The target is a YafQ family toxin from Gammaproteobacteria, the toxic partner in a type II toxin-antitoxin system.

Target sequence: MRRSCSRTSAYDVPAGRTHRFKKDVALARRRGKDLSKLRHILERLIAEEPLSDRHRDHPLIGDDVGRSECRVEPDWLLLYKLEGEDIIFERTGPHADLFR

The binder is a nanobody, numbered sequentially along its chain rather than by an antibody scheme.

Starting sequence: QVQLQESGGGLVQPGGSLRLSCAASGSISDDDLVGWYRQAPGKQREPVAISISEDYIDYAEPVKGRFTISRDNAQNKVYLQMNSLKPEDTAVYYCWLWSSETGKVSWGQGTQVTVSS

The two are predicted to dock like this:
Amino acid sequence: MRRSCSRTSAYDVPAGRTHRFKKDVALARRRGKDLSKLRHILERLIAEEPLSDRHRDHPLIGDDVGRSECRVEPDWLLLYKLEGEDIIFERTGPHADLFR
Amino acid sequence: QVQLQESGGGLVQPGGSLRLSCAASGSISDDDLVGWYRQAPGKQREPVAISISEDYIDYAEPVKGRFTISRDNAQNKVYLQMNSLKPEDTAVYYCWLWSSETGKVSWGQGTQVTVSS
Repeated sequence: MRRSCSRTSAYDVPAGRTHRFKKDVALARRRGKDLSKLRHILERLIAEEPLSDRHRDHPLIGDDVGRSECRVEPDWLLLYKLEGEDIIFERTGPHADLFR
Repeated sequence: QVQLQESGGGLVQPGGSLRLSCAASGSISDDDLVGWYRQAPGKQREPVAISISEDYIDYAEPVKGRFTISRDNAQNKVYLQMNSLKPEDTAVYYCWLWSSETGKVSWGQGTQVTVSS
């Protein structure tokens, strides 16, 4: 039996995206961003608590349907997915890095 | 999914210290997020501390300078050292972990900390 059906249905994390989040965080730190702002959002999302309106948390449409976006700062975004009770932190960074 | 179990809670006088431990049933990766929340009687849960990596740690304002989160990935443990405890620190303390590999969030069952004379 091939492991492909096990790989497509048994894996909880889409290939490549969770590892990209770690790289994005490291880059934000190297760029001198205040990671406490990101921490605040991550903690609230993990605890399933609402974000304030200034973060403009919203689902995406079009080619990015299934994802949500919120603003850490005006040009510092967090992209994530909610899959049942799981949360996939996909990307974080300026708009130009995430949507180009 | 990783299972988490806290220990080290108890009754302590104001100004005292406690060290909470959180044992994970599986491996903790450097890429995992780990942290602590607390819930006092009649209040909503609130964040206490987070470790985004071994190099980046942050705290909620009420505990800065008094509490220290650490992790020992080799032993699959997360710790919260709590110093200079105050009655307002009385709460059930929960550890949590977000798996970078699966996206799953795990919560412990909690350990009671009571700060009272």

The site spans helices and a neighboring strand region. The target offers hydrophobic side chains at Leu35, Leu42, Ile46 and Phe89, charges at Lys22, Arg39, Glu43 and Asp86, and accessible backbone at Ile87. All structures and binding outcomes here are computed, and none has been measured. Each variant is built on and compared with the reference, the best design up to that point.

## Leu33→Met

Leu33, in the binder's CDR1, rests against target Phe89. With methionine here, the nanobody is predicted to bind far more strongly, and this variant becomes the reference.

Met33 keeps that contact and also reaches target Leu42, while binder Ile52 and Trp98 gain contacts with target Leu42 and Ile46, respectively. The longer, unbranched side chain probably fills this hydrophobic patch better.

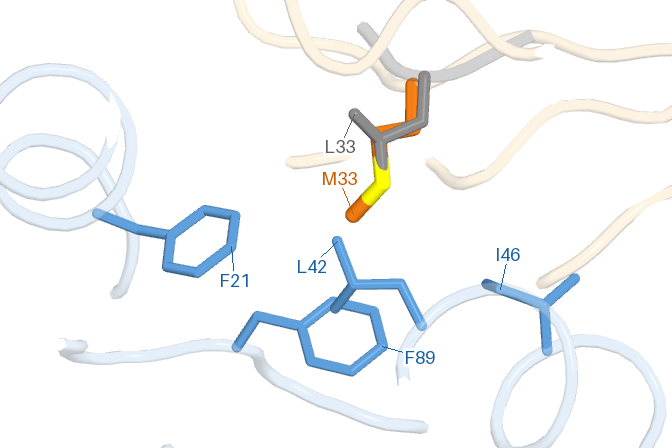
Leu33→Met near target Leu42 and Phe89, with the old side chain gray, the new one orange and target residues blue. Each close-up shows one of several predicted models, with close polar atoms joined by dashes; the text follows the consensus of the predictions, so the two can differ.

## Asp31→Glu/Tyr56→His

Asp31 in CDR1 forms a salt bridge with target Lys22, and Tyr56 in CDR2 lies against target Arg29 and Leu35. Predicted affinity falls sharply when both are replaced.

Glu31 still touches the lysine but loses the salt bridge, so keeping the charge is not enough to keep the interaction. The smaller, more polar His56 retains only target Leu35. Either loss could be responsible.

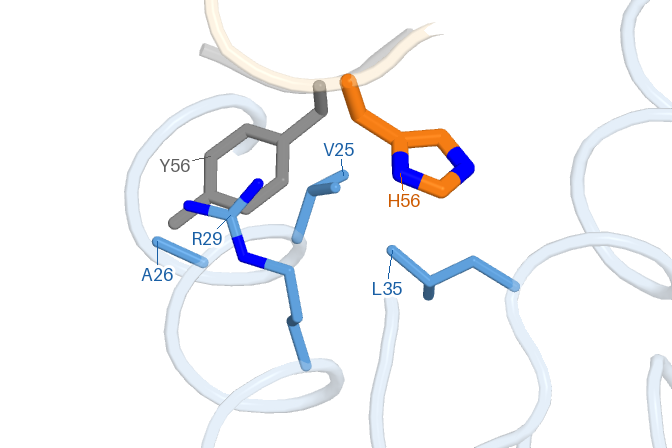
Tyr56→His near target Arg29 and Leu35.

## Asp31→Trp/Gly103→Ile/Val105→Tyr

Alongside the Asp31 salt bridge, this variant alters CDR3, where Gly103 hydrogen bonds backbone to backbone with target Ile87 and Val105 touches target Ile46. The set is expected to weaken binding greatly.

No reliable pose emerges. Every new side chain is bulkier and a charge is gone, so crowding and a lost salt bridge are both plausible causes.

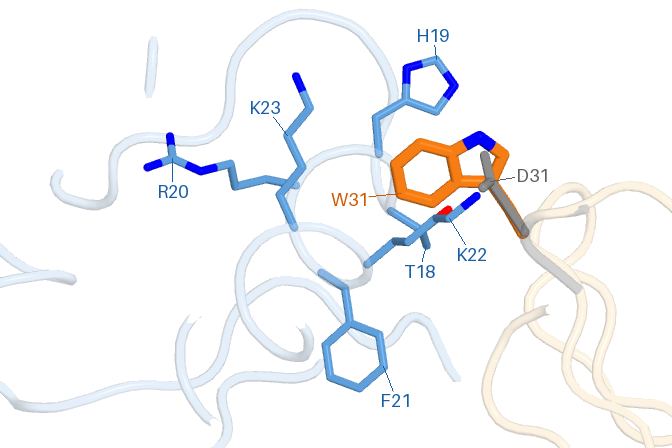
Asp31→Trp laid onto the reference pose, near target Arg20, Phe21 and Lys22.

## Ser53→Gly/Thr102→Leu

Ser53 in CDR2 touches target Lys22, while Thr102 in CDR3 grazes target Asp86 and Ile88. If we introduce glycine and leucine, the prediction is looser binding.

Gly53 has no stable contact, and Leu102 only skims target Asp86. Binder Tyr56 gains a hydrogen bond to the backbone of target Leu35, but Met33 and Ile52 both let go of target Leu42, and Trp98 leaves target Thr18. The cost may lie in this disturbed packing nearby.

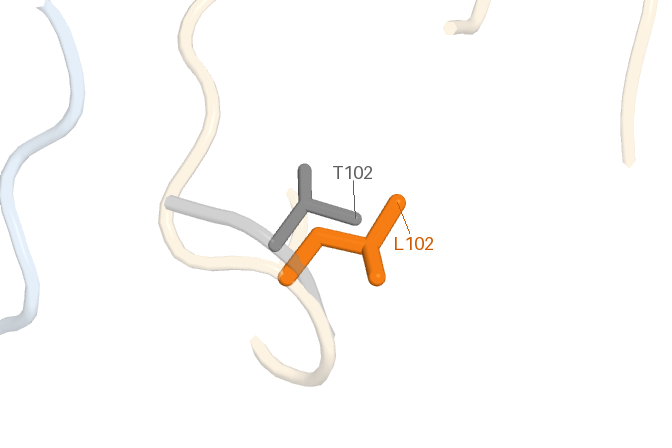
Thr102→Leu, with no target residue close enough to be drawn.

## Ile57→Thr/Tyr59→Phe/Lys104→Ser

In CDR2, Ile57 has no lasting target contact and Tyr59 brushes target Arg39. Lys104 in CDR3 makes a salt bridge with target Asp86. The variant outperforms the reference in predicted binding and takes its place.

Thr57 and Phe59 remain peripheral, Ser104 gives up the salt bridge, and framework Tyr37 gains a hydrogen bond to target Glu49. The contacts do not reveal which substitution helps, but that salt bridge appears dispensable.

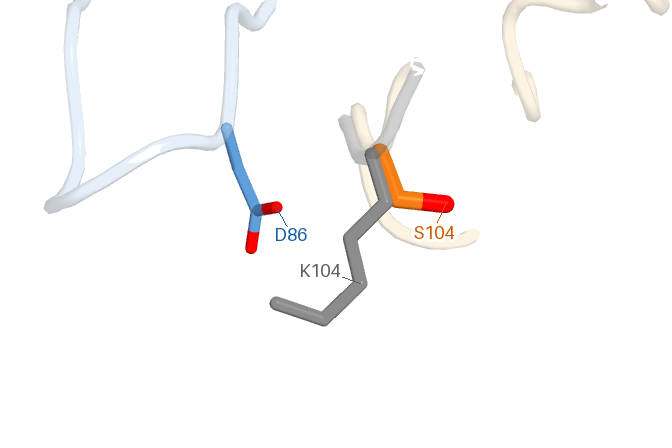
Lys104→Ser beside target Asp86.

## Met33→Leu/Tyr56→Ile/Ser104→Lys

Met33 sits on target Leu42 and Phe89, Tyr56 on target Arg29 and Leu35, and Ser104 at the edge of target Asp86. With these three replaced, the binder is predicted to bind more weakly.

Lys104 restores its salt bridge and Ile56 touches target Val25 and Arg29, but Leu33 no longer reaches target Leu42. Since methionine helped on its own earlier, its removal is a likely contributor.

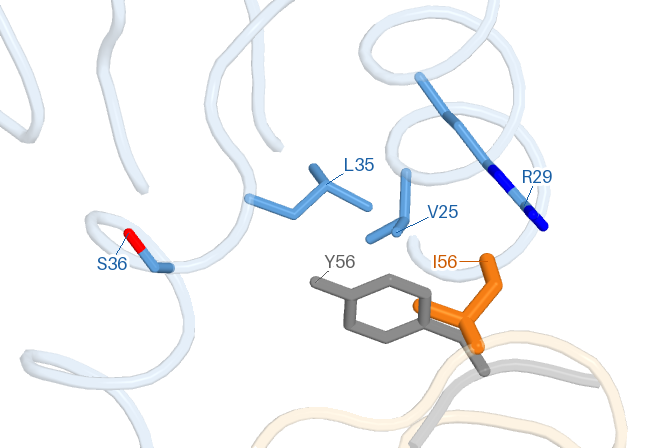
Tyr56→Ile near target Val25, Arg29 and Leu35.

## Gly103→Asn

Gly103 binds target Ile87 through its backbone alone. With asparagine in its place, computed affinity decreases.

Asn103 keeps the hydrogen bond and adds contacts with target Ile87 and Ile88. However, binder Trp98 and Ser100 lose target Thr18, and Tyr37 loses its bond to target Glu49. Accommodating a side chain here seems to unsettle the surrounding interface.

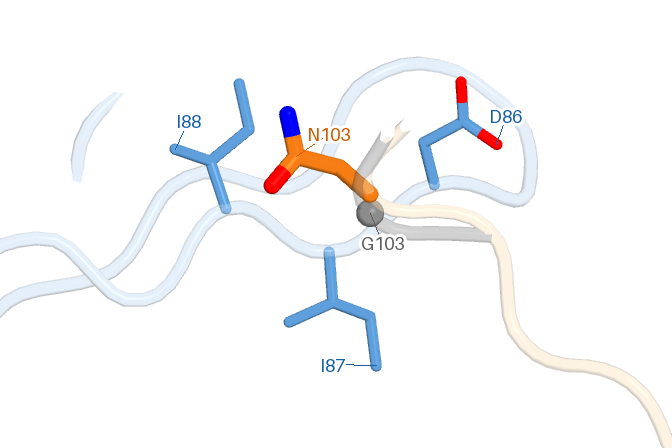
Gly103→Asn beside target Asp86, Ile87 and Ile88.

## Ile50→Tyr/Asp58→Glu/Ser100→Gly

In CDR2, Ile50 contacts target Arg39 and Glu43, and Asp58 forms a salt bridge with that arginine. Ser100 in CDR3 has a backbone hydrogen bond with target Thr18. These substitutions are expected to weaken binding considerably.

The pose shifts. Tyr50 keeps only target Glu43, Glu58 loses the salt bridge, and Gly100 bonds to the backbone of target Gly16 instead. The larger residues at 50 and 58 may not fit around target Arg39, though neither is tested alone.

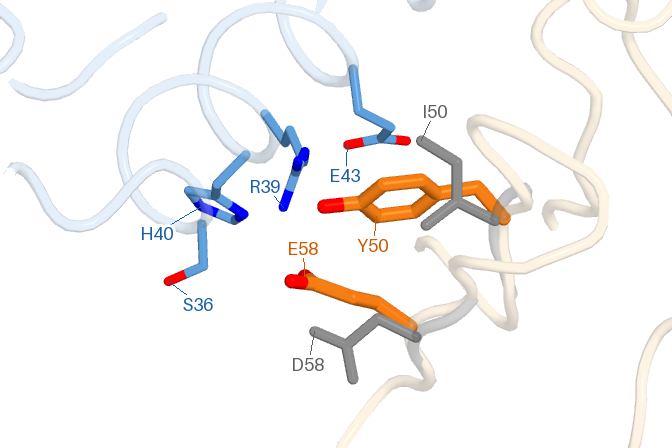
Ile50→Tyr and Asp58→Glu near target Ser36, Arg39 and Glu43, with the old binder laid onto the new pose.

## Met33→Asp/Ser100→Lys/Thr102→Ile

Met33 occupies the hydrophobic patch, Ser100 bonds to target Thr18, and Thr102 lightly touches target Asp86 and Ile88. Changing all three gives much looser predicted binding.

The model finds no dependable pose. Placing a carboxylate against target Leu42 and Phe89 should be costly, which makes Asp33 the leading suspect, although the other substitutions may contribute.

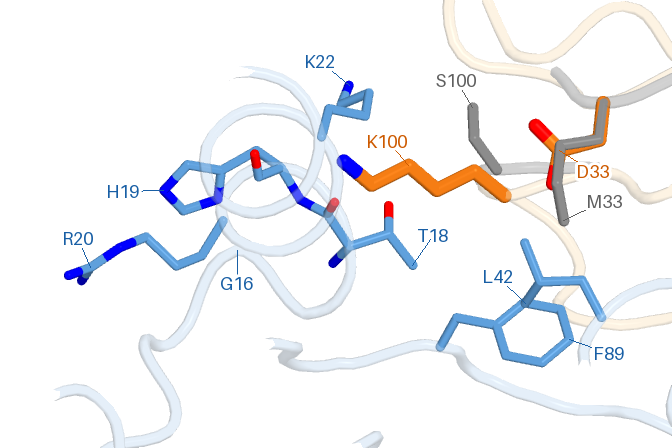
Met33→Asp and Ser100→Lys laid onto the reference pose, near target Thr18, Leu42 and Phe89.

## Tyr56→Ile/Ser100→Ala/Thr102→Ser

Tyr56 covers target Arg29 and Leu35, Ser100 holds target Thr18, and Thr102 is at the fringe of the interface. This set roughly matches the reference in predicted binding and is not carried forward.

Ile56 keeps target Arg29, Ala100 has no consistent contact, and Ser102 stays marginal. Binder Asp58 picks up target Ser36, perhaps offsetting the losses. Isoleucine's acceptability here suggests that the earlier Ile56 variant suffered mainly from its other substitutions.

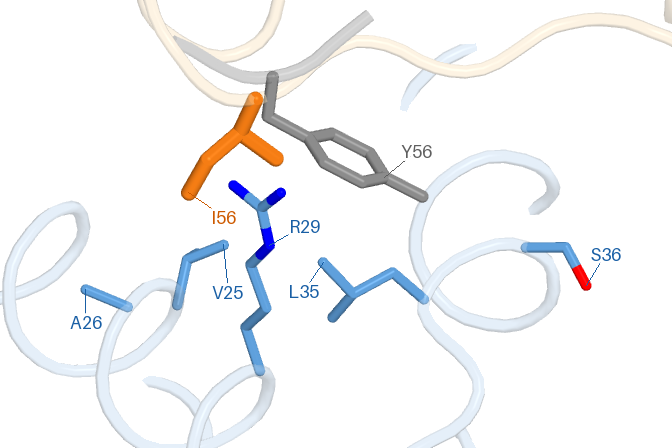
Tyr56→Ile near target Arg29, Leu35 and Ser36.

## Ile52→Thr/Tyr56→Lys/Gly103→Gln

Ile52 in CDR2 leans on target Leu42, Tyr56 on target Arg29 and Leu35, and Gly103 pairs with target Ile87. The resulting nanobody is predicted to bind far more weakly.

Its pose is too uncertain to read. Thr52 offers less hydrophobic surface, Lys56 puts a positive charge near an arginine, and Gln103 adds bulk at a close backbone contact. Any of these could matter.

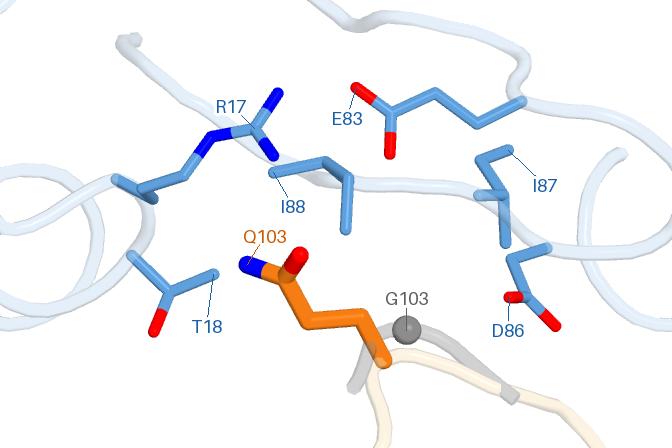
Gly103→Gln laid onto the reference pose, near target Asp86, Ile87 and Ile88.

## Phe59→Glu/Ser100→Ala

Phe59 only skims target Arg39, and Ser100 hydrogen bonds with target Thr18. Computed affinity is about unchanged, so the reference stays.

Glu59 forms no salt bridge with the arginine, a reminder that opposite charges also need suitable geometry. Ala100 merely grazes target Thr18, and binder Trp98 loses it, suggesting that these contacts contribute little.

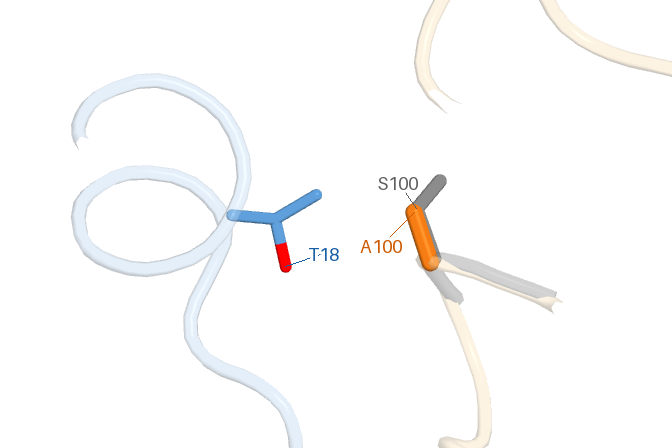
Ser100→Ala beside target Thr18, with the old binder laid onto the new pose.

## Gly103→Thr

Here a short, branched side chain replaces the glycine that pairs with target Ile87. The substitution is expected to weaken binding.

Thr103 preserves the backbone bond and touches target Pro14 and Ile88, while binder Tyr56 loses target Arg29. As with asparagine, added local contacts bring no net benefit, perhaps because glycine's small size or flexibility lets CDR3 seat best.

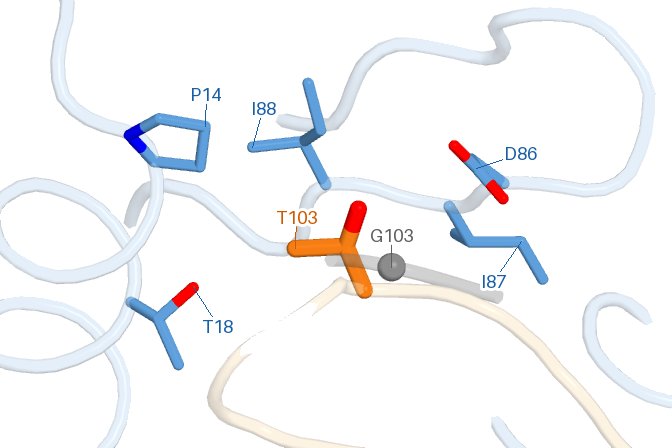
Gly103→Thr near target Pro14, Ile87 and Ile88.

## Ile50→Ala/Tyr56→Phe

Ile50 lies against target Arg39 and Glu43, and Tyr56 against target Arg29 and Leu35. If we trim both, the prediction is tighter binding, and this variant becomes the reference.

Ala50 keeps both partners, and Phe56 settles on target Leu35 and Ser36. Binder Met33 now reaches target Phe21, and Ile52 reaches target Arg39, although Tyr37 loses its bond to the backbone of target Glu43. Less bulk may let the surfaces fit more closely, but the two substitutions cannot be credited separately.

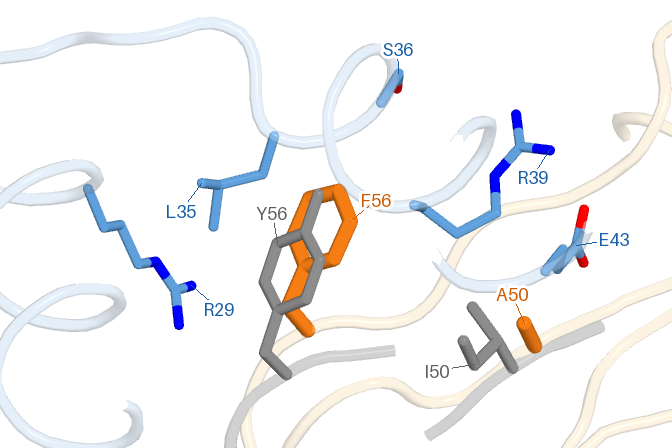
Tyr56→Phe and Ile50→Ala near target Leu35, Ser36, Arg39 and Glu43.

## Phe56→Ile

Phe56 presents its ring to target Leu35 and Ser36. The isoleucine variant falls short of the reference in predicted binding.

Ile56 contacts target Arg29 and Leu35 instead. Binder Asp58 loses its hydrogen bond to target Ser36, and Met33 loses target Phe21. Isoleucine was an adequate stand-in for tyrosine in an earlier combination, but phenylalanine appears to support this arrangement better.

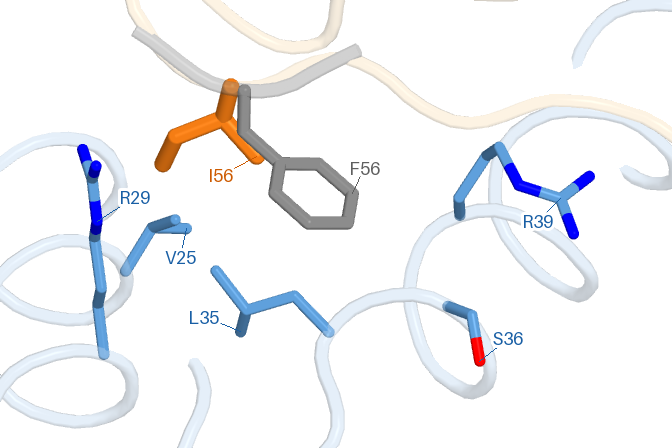
Phe56→Ile near target Arg29, Leu35 and Ser36.

## Gly103→Asn with Ala50 and Phe56 in place

Gly103 still pairs with the backbone of target Ile87 in the updated reference. With asparagine here, the nanobody is predicted to bind far more weakly.

Asn103 again keeps that bond and touches target Ile87 and Ile88, while binder Trp98 loses target Thr18. That loss was tolerated in another variant, so the contacts do not explain a drop this large. Strain in CDR3 is one possibility.

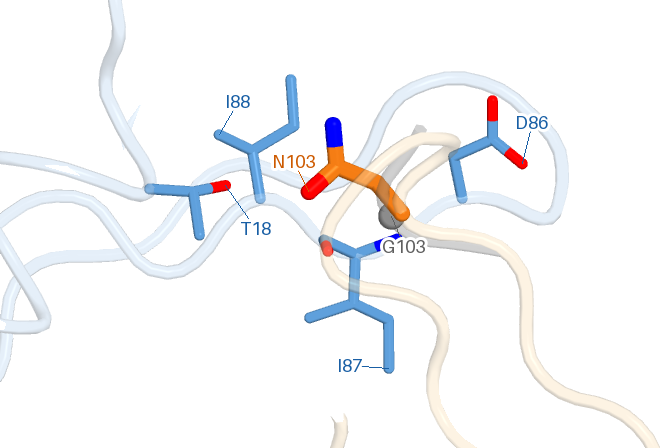
Gly103→Asn near target Thr18, Ile87 and Ile88.

## Asp55→Asn/Phe56→Gln/Phe59→Ile

In CDR2, Asp55 has a backbone hydrogen bond with target Arg29, Phe56 covers target Leu35 and Ser36, and Phe59 grazes target Arg39. Computed affinity drops steeply.

No trustworthy pose is found. Position 59 has tolerated change before, so the likelier causes are the polar Gln56 facing a leucine and the loss of negative charge near target Arg29.

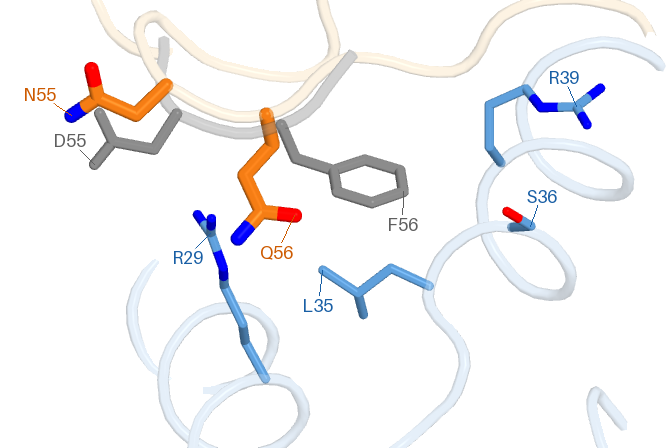
Phe56→Gln and Asp55→Asn laid onto the reference pose, near target Arg29, Leu35 and Ser36.

## What this target wants

The best design carries Leu33→Met/Ile50→Ala/Tyr56→Phe/Ile57→Thr/Tyr59→Phe/Lys104→Ser. It is predicted to bind far more strongly than the starting nanobody, with a confidently modelled interface.

Final sequence: QVQLQESGGGLVQPGGSLRLSCAASGSISDDDMVGWYRQAPGKQREPVAASISEDFTDFAEPVKGRFTISRDNAQNKVYLQMNSLKPEDTAVYYCWLWSSETGSVSWGQGTQVTVSS

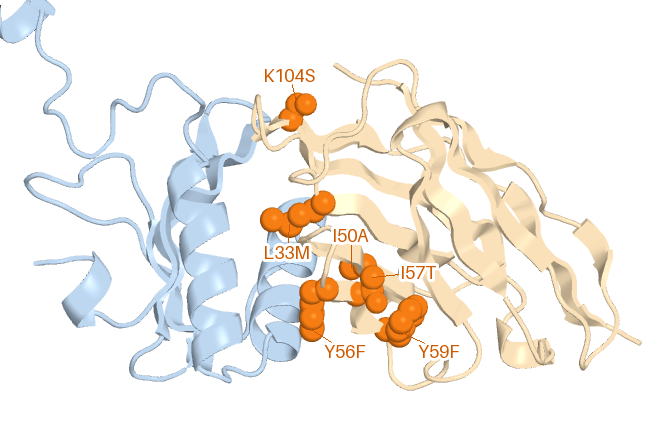
The final complex, with the target pale blue, the binder pale orange and the side chains that differ from the start shown as orange spheres.

The predictions favor a hydrophobic center, with flexible methionine at binder position 33 reaching target Phe21, Leu42 and Phe89, and Ile52 also meeting target Leu42. Binder Trp96, Trp98 and Val105 cover target Ile46, and framework Tyr37 and Trp107 meet target Ala47, though none of these is varied alone. In CDR2, the favored combination is a small residue at 50 and phenylalanine at 56, against target Leu35 and Ser36.

Around that center, the predictions favor keeping the short aspartates at binder positions 31 and 58, paired with target Lys22 and Arg39, and glycine at 103 against the backbone of target Ile87. Binder positions 57, 59, 100 and 102 look more forgiving, and 104 does not need a salt bridge.

The clearest thing to avoid is a side chain at binder position 103. With less certainty, since they come only in combinations, the predictions also disfavor charge at 33, bulk at 50, histidine, lysine or glutamine at 56, and lengthening the aspartates at 31 and 58.